# A Minibinder Against a Bacterial Polyvalent Protein Associated Domain

Our target was a large polyvalent protein associated domain-containing protein from Bacteria.

Target sequence: MKFVIQGLKYDTDKMKKIANVKKWYETNSPLVKAIYGNREVGTTYDCELWRSEKGNWLLTHTEDYNKKVGHAITEEEAKSLLMRYAPDIYETEFEEIPEA

Starting binder, a minibinder: GKRINIDKKKLSKKFKKFVKRNFPEESDKARKQMLKIFRFFLKSAISRKAEKNDAKFAKHMKEFSKKYPKVSARFLRAFVRFARENADN

Everything here was computed, not measured: the structures were modelled, and each effect on binding was judged from the modelled complex and how favorable its interface looked.

## The loop after helix 2 and the N-terminal strand

We began in the binder's loop between helices 2 and 3, with Ser47→Met / Arg48→His. Ser47 had made only light contact with the target's Thr27, Asn28, Tyr45 and Glu63. Arg48 did more: it lay against the target's Glu63, its backbone hydrogen-bonded to that residue, and it also hydrogen-bonded to the target's His71.

The pair was predicted to weaken binding, so the starting sequence remained the working design. Met47 now rested on the target's Asp64 and Tyr65, His48 held no lasting contact, and the whole binder shifted. A nonpolar methionine beside a charged aspartate may be a poor match, but with two substitutions and a shift together, the cause stays open.

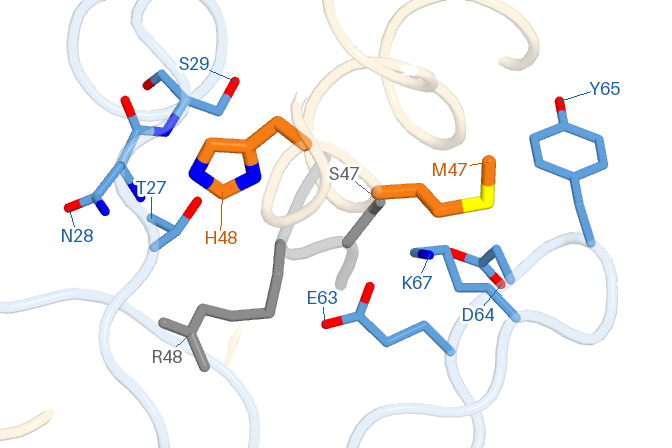
Close-up of Ser47→Met / Arg48→His near the target's Thr27, Asn28, Ser29, Glu63, Asp64, Tyr65 and Lys67, with the old side chains in gray, the new ones in orange and the target's residues in blue. The close-ups each come from a single predicted structure, whose polar contacts are dashed; the text goes by what most predictions agree on, which may be fewer bonds.

Next came Arg3→Met / Arg84→Met, at two separate sites. Arg3, in the binder's N-terminal stretch, lay against the target's Trp24 and Glu40. Arg84, on helix 4, used its side chain to hydrogen-bond to the backbone of the target's Ile35.

By the model, this design was less likely to bind, and it was set aside. Met3 still covered Trp24 and Glu40, while Met84 gave up the hydrogen bond and leaned on the target's Tyr36 instead. The likely reason is that methionine can fill space but cannot supply arginine's charge or its hydrogen bonds.

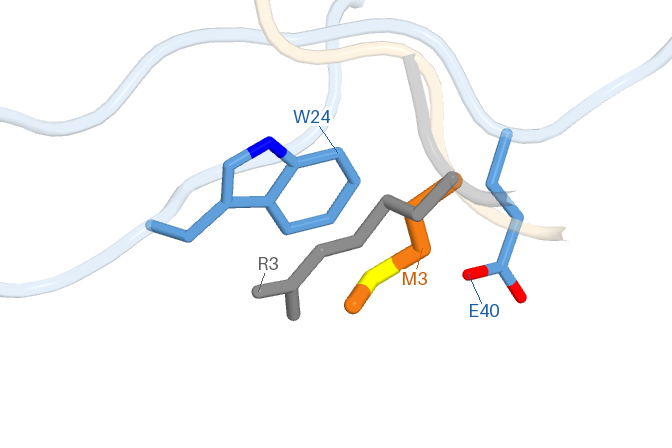
Close-up of Arg3→Met beside the target's Trp24 and Glu40.

We then returned to the loop with Arg48→Gly / Lys49→Glu. Arg48 had the contacts already described. Lys49 sat against the target's Lys67, one positive charge facing another.

This design was expected to enhance affinity, and both substitutions were carried forward into a new working design. Gly48 kept the backbone hydrogen bond to the target's Glu63. Glu49 formed a salt bridge with Lys67 and also settled against the target's Tyr65. Replacing a like charge with an opposite one probably helped, though the glycine's share cannot be separated out.

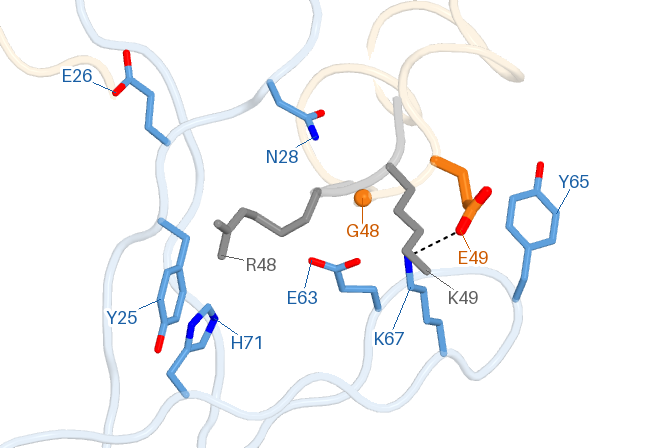
Close-up of Arg48→Gly / Lys49→Glu, with the target's Tyr25, Glu26, Asn28, Glu63, Tyr65, Lys67 and His71.

## The helices over Leu31 to Tyr36

The following design paired Phe41→Ile / Arg84→His. Phe41, on helix 2, lay across the target's Val32, Ile35 and Tyr36. Arg84's side chain was now hydrogen-bonding to the backbone of both Ala34 and Ile35 on the target.

It underperformed the working design in silico and was not kept. Ile41 reached the target's Leu31 and Ile35 but no longer Val32 or Tyr36. His84 kept only the hydrogen bond to the backbone of Ile35. A smaller side chain with no aromatic ring plausibly covered this nonpolar patch less well, although the change at 84 may have contributed.

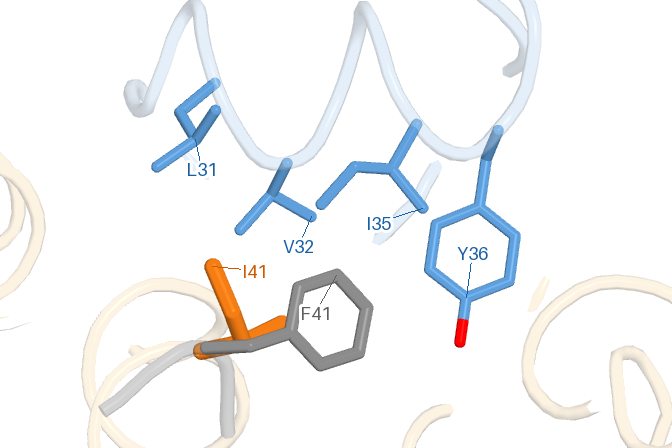
Close-up of Phe41→Ile against the target's Leu31, Val32, Ile35 and Tyr36.

Consider next Asn53→Asp / Phe79→Trp. Asn53, on helix 3, hydrogen-bonded to the target's Tyr65. Phe79, on helix 4, rested on the target's Ile35.

The computed affinity was about the same, so the working design stood. Asp53 kept its hydrogen bond and added packing against Tyr65, and Trp79 stayed on Ile35. Elsewhere the salt bridge from Glu49 to the target's Lys67 dropped out. The near-even result fits two conservative exchanges: one polar side chain for another, and one aromatic for another.

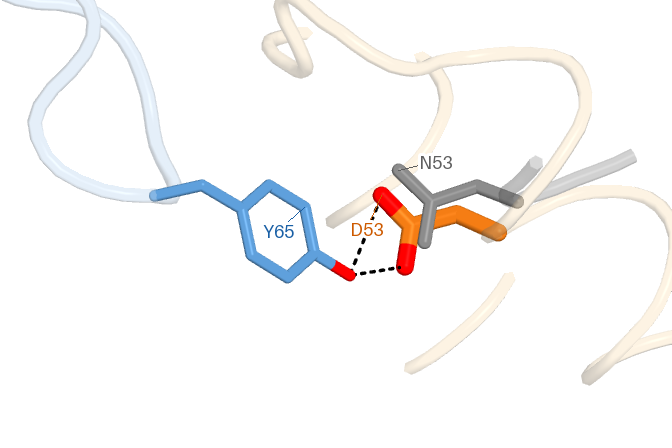
Close-up of Asn53→Asp beside the target's Tyr65.

Then came Ala50→Leu / Asp88→Arg. Ala50, at the start of helix 3, nestled against the target's Asn28 and Ser29. Asp88, near the binder's C-terminus, held a salt bridge with the target's Arg39.

The pair was computed to be strongly unfavorable, and neither change was retained. Leu50 still met Asn28 and Ser29, but Arg88 found no steady partner, and the N-terminal stretch lost several contacts, including Ile4's backbone hydrogen bond to the target's Trp24. Putting a positive charge where a negative one had paired with Arg39 is a probable cost; what the leucine did is unclear.

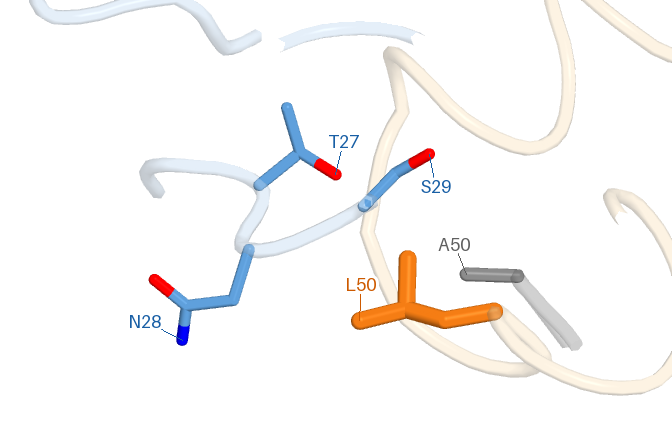
Close-up of Ala50→Leu with the target's Thr27, Asn28 and Ser29.

The next design carried Lys2→Ile / Ala83→Glu. Lys2 made a backbone hydrogen bond to the target's Arg39. Ala83, on helix 4, sat against the target's Tyr36.

Binding was predicted to be weaker, and the working design was unchanged. Ile2 merely grazed the target's Arg39 and Glu40, without the hydrogen bond. Glu83 gained contacts, touching Ile35 and Tyr36 and hydrogen-bonding to the tyrosine. More contact did not mean a better prediction here, perhaps because a charged side chain suits nonpolar Ile35 poorly.

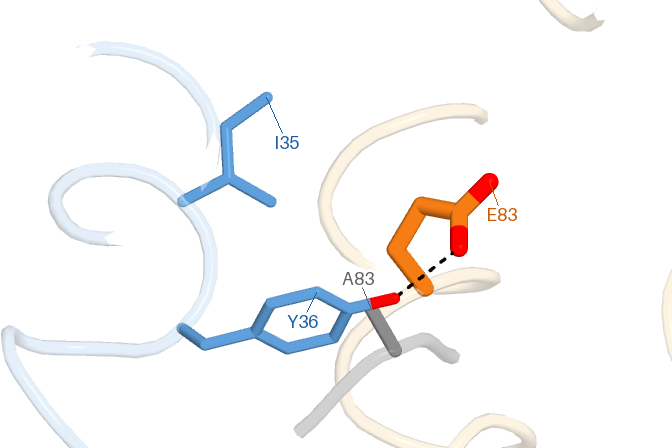
Close-up of Ala83→Glu near the target's Ile35 and Tyr36.

Position 83 came up again in Phe57→Tyr / Ala83→Val. Phe57, on helix 3, covered the target's Leu31, and Ala83 still touched Tyr36.

The model saw no real change in affinity, and the working design stayed put. Tyr57 remained on Leu31, while Val83 reached both Ile35 and Tyr36. The likely reading is that valine is small and nonpolar enough to fit at 83, and that tyrosine keeps the aromatic ring that matters at 57.

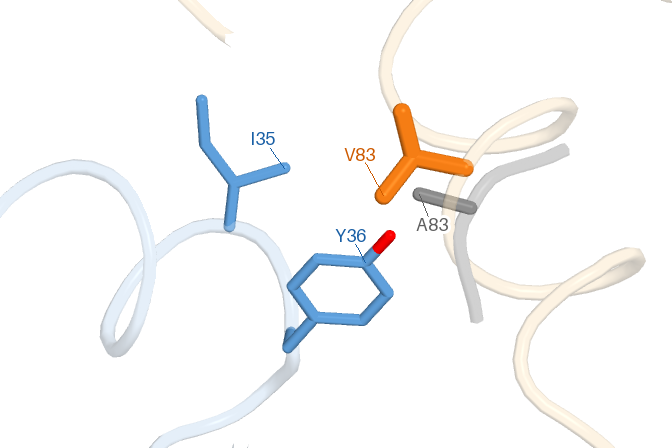
Close-up of Ala83→Val near the target's Ile35 and Tyr36.

We moved on to Asp54→Gln / Phe79→His. Asp54, on helix 3, hydrogen-bonded to the target's Ser29 and lay against Leu31. Phe79 was the aromatic residue over Ile35.

This design fell far behind in silico and was dropped. Gln54 stayed on Leu31 but moved its hydrogen bond from Ser29 to the backbone of Leu31. His79 lost steady contact with the target altogether. Histidine is more polar than phenylalanine, so it probably suited Ile35 less well, but the change at 54 could also have mattered.

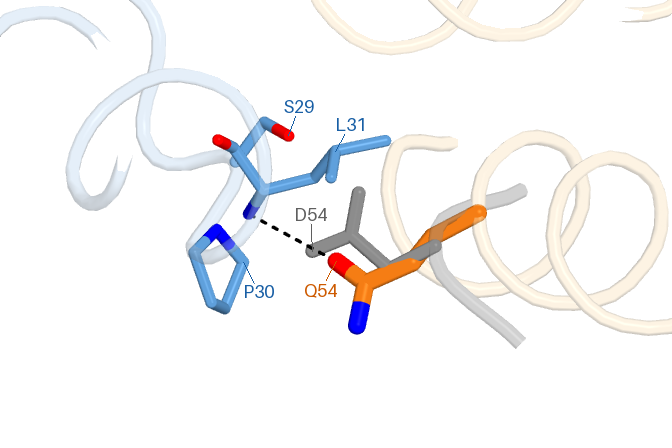
Close-up of Asp54→Gln with the target's Ser29, Pro30 and Leu31.

## Away from the contact surface, and back to its edges

Arg39→Trp / Phe64→Leu was a different kind of pair. Arg39 of the binder is on helix 2 and Phe64 on helix 3, and neither had any steady contact with the target.

The design was predicted to strengthen binding by a large margin, and both substitutions joined the working design. Trp39 and Leu64 still did not touch the target. Elsewhere, the backbones of Lys2 and Ser47 gained hydrogen bonds with the backbones of the target's Glu40 and Asp64, and Phe41 reached Leu31, while Ile4 lost backbone hydrogen bonds to Trp24 and Gly42. Any benefit must be indirect, and the contacts do not explain its size.

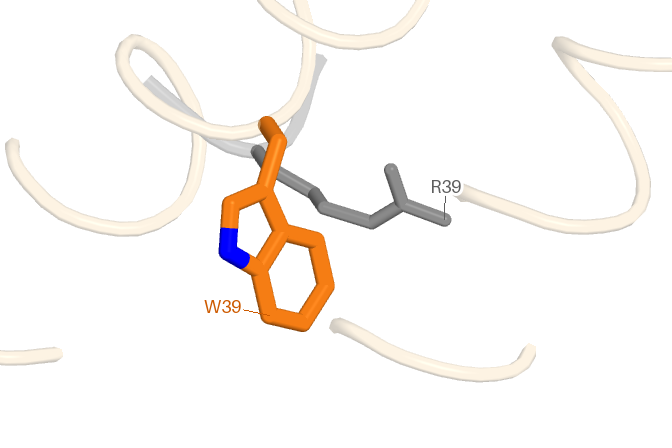
Close-up of the binder's Arg39→Trp, with no target residue close enough to be drawn.

On that background we looked at Lys2→Tyr / Ala83→Tyr. Lys2 now had backbone hydrogen bonds to both Arg39 and Glu40 of the target, and Ala83 had one to Tyr36.

The pair was expected to reduce affinity sharply, and the working design was kept. Tyr2 only brushed Glu40. Tyr83 spread over Ile35 and Tyr36, but its backbone hydrogen bond was gone. A bulky side chain may have crowded the place where alanine fitted, though the losses at position 2 are an equally fair suspect.

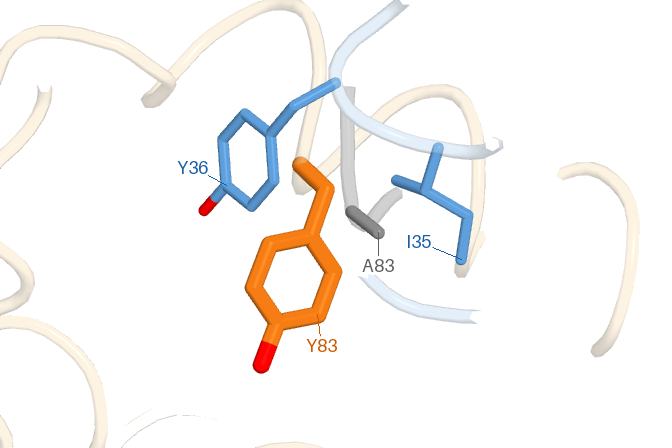
Close-up of Ala83→Tyr near the target's Ile35 and Tyr36.

Ile46→Tyr / Ala83→Leu followed. Ile46, near the end of helix 2, rested on the target's Thr43; Ala83 kept its backbone hydrogen bond to Tyr36.

Again the model put the design below the working one, which went forward unaltered. Tyr46 touched Thr43 and Tyr45 and made a backbone hydrogen bond to Tyr45. Leu83 added contact with Ile35 and kept its hydrogen bond. Meanwhile, Arg3 lost its salt bridge with the target's Glu40. That lost charge pairing may have outweighed the local gains.

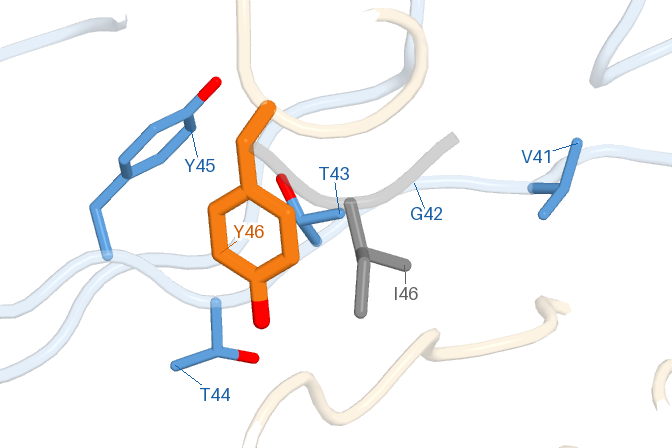
Close-up of Ile46→Tyr with the target's Val41, Gly42, Thr43, Thr44 and Tyr45.

## The corner at Asn28 and Ser29, and its neighbors

Two alanines changed in Ala45→Gly / Ala50→Glu. Ala45, on helix 2, sat on the target's Val32, and Ala50 lay against Asn28 and Ser29.

The result was computed to be far less favorable, so both alanines stayed. Gly45 just skimmed Asn28 and Ser29, Glu50 kept only Asn28, and the binder took up a different pose. Glycine has no side chain with which to cover Val32, a plausible part of the loss, but the new pose blurs any finer reading.

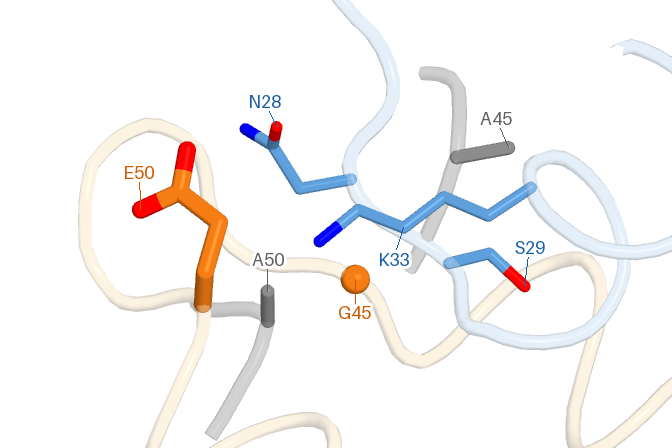
Close-up of Ala45→Gly / Ala50→Glu near the target's Asn28, Ser29 and Lys33, with the old binder laid onto the new pose.

With Ile4→Pro / Asp54→Asn, we were back at the N-terminal strand. Ile4 covered the target's Tyr36, Arg39 and Val41 and shared a backbone hydrogen bond with Glu40. Asp54 had its hydrogen bond to Ser29 and its contact with Leu31.

This design was much less likely to bind, by the model, and was not adopted. Pro4 kept only Val41, and its backbone hydrogen bond moved to Gly42. Asn54 preserved both of aspartate's contacts. Suspicion therefore falls on proline, a smaller and more rigid residue, without clearing the asparagine.

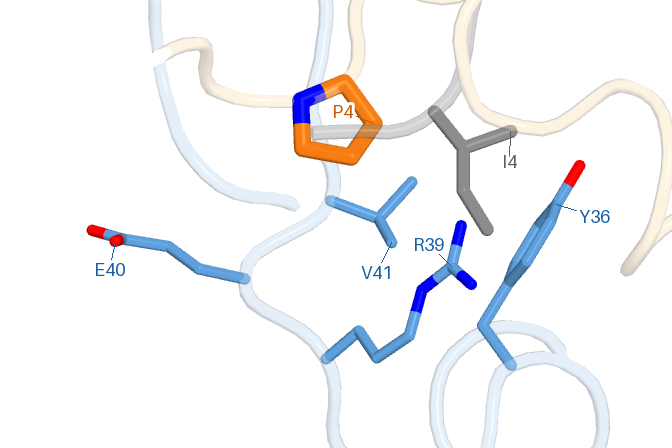
Close-up of Ile4→Pro with the target's Tyr36, Arg39, Glu40 and Val41.

Glu49→Asp / Lys52→Tyr tested the loop and the start of helix 3. Glu49 touched the target's Asp64, Tyr65 and Lys67 and made a backbone hydrogen bond to Glu63, despite the like charge there. Lys52 lay along Tyr65.

Predicted binding dropped steeply, and the working design held. Neither Asp49 nor Tyr52 kept a steady contact with the target. Aspartate carries the same charge as glutamate on a shorter side chain, so reduced reach is a reasonable guess.

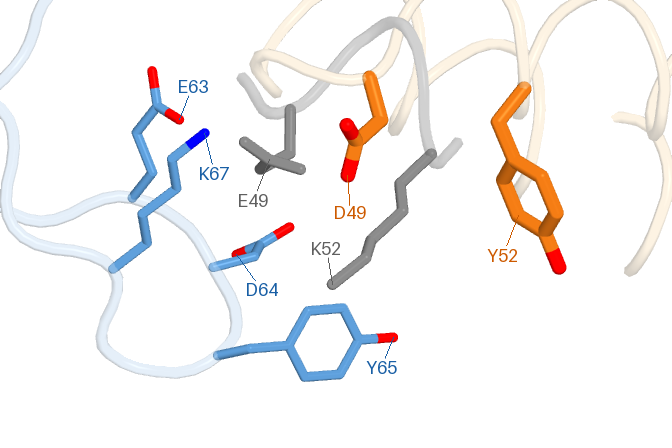
Close-up of Glu49→Asp / Lys52→Tyr with the target's Glu63, Asp64, Tyr65 and Lys67.

Lys52 changed once more in Lys52→Trp / Asp88→Gln. It still lay along Tyr65, and Asp88 still held its salt bridge with the target's Arg39.

The design underperformed badly in silico, leaving the working design as it was. The model could not place this binder reliably, so there are no new contacts to interpret. Both substitutions removed a charge, which may have hurt, but nothing here shows which one mattered more.

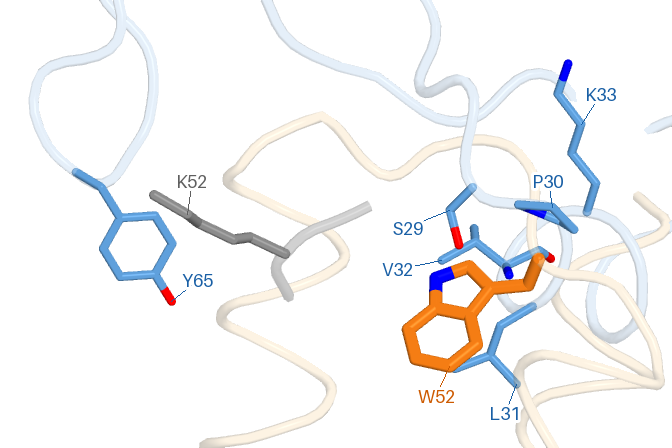
Close-up of Lys52→Trp near the target's Ser29, Pro30, Leu31, Val32, Lys33 and Tyr65, with the variant laid onto the earlier design's pose.

## The complete complex

The overall best was the design with Arg48→Gly / Lys49→Glu and Arg39→Trp / Phe64→Leu together. It was predicted to bind far better than the starting sequence, with a confidently modelled interface.

Final binder sequence: GKRINIDKKKLSKKFKKFVKRNFPEESDKARKQMLKIFWFFLKSAISGEAEKNDAKFAKHMKELSKKYPKVSARFLRAFVRFARENADN

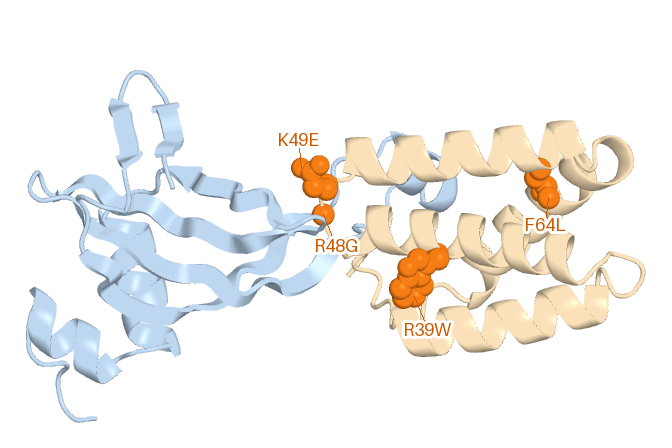
The whole final complex, with the target in pale blue, the binder in pale orange and the side chains that differ from the start shown as orange spheres.

## What this target wants from a binder

The predictions favor a nonpolar, largely aromatic surface over the target's Leu31, Val32, Ile35 and Tyr36. Phe41 served better there than isoleucine, in a paired test. Position 57 accepted phenylalanine or tyrosine, and position 79 phenylalanine or tryptophan; histidine at 79 appeared in a much poorer design.

Close-fitting spots favor small residues. Alanine or valine suited position 83, while the designs with glutamate, tyrosine or leucine there all fell behind, each alongside another change. Alanine also looks the safer choice at 45 and 50.

Charge should answer charge. The predictions favor Glu49 near the target's Lys67, Asp88 opposite its Arg39 and Arg3 beside its Glu40. Arg84 is worth keeping for its hydrogen bond to the backbone of Ile35, as is Lys52 along Tyr65. Asp54 is the safer choice facing Ser29, while 53 took asparagine or aspartate equally well. At the N-terminal strand, Lys2 and Ile4 are best left alone.

What to avoid, then, is a like charge facing Lys67 or Arg39, a polar ring over Ile35, proline at position 4 and bulk at 83. Most of these warnings come from paired substitutions, so they are leads, not proofs. Extra contacts alone did not guarantee a better prediction, and one large predicted gain came from two residues that never touched the target.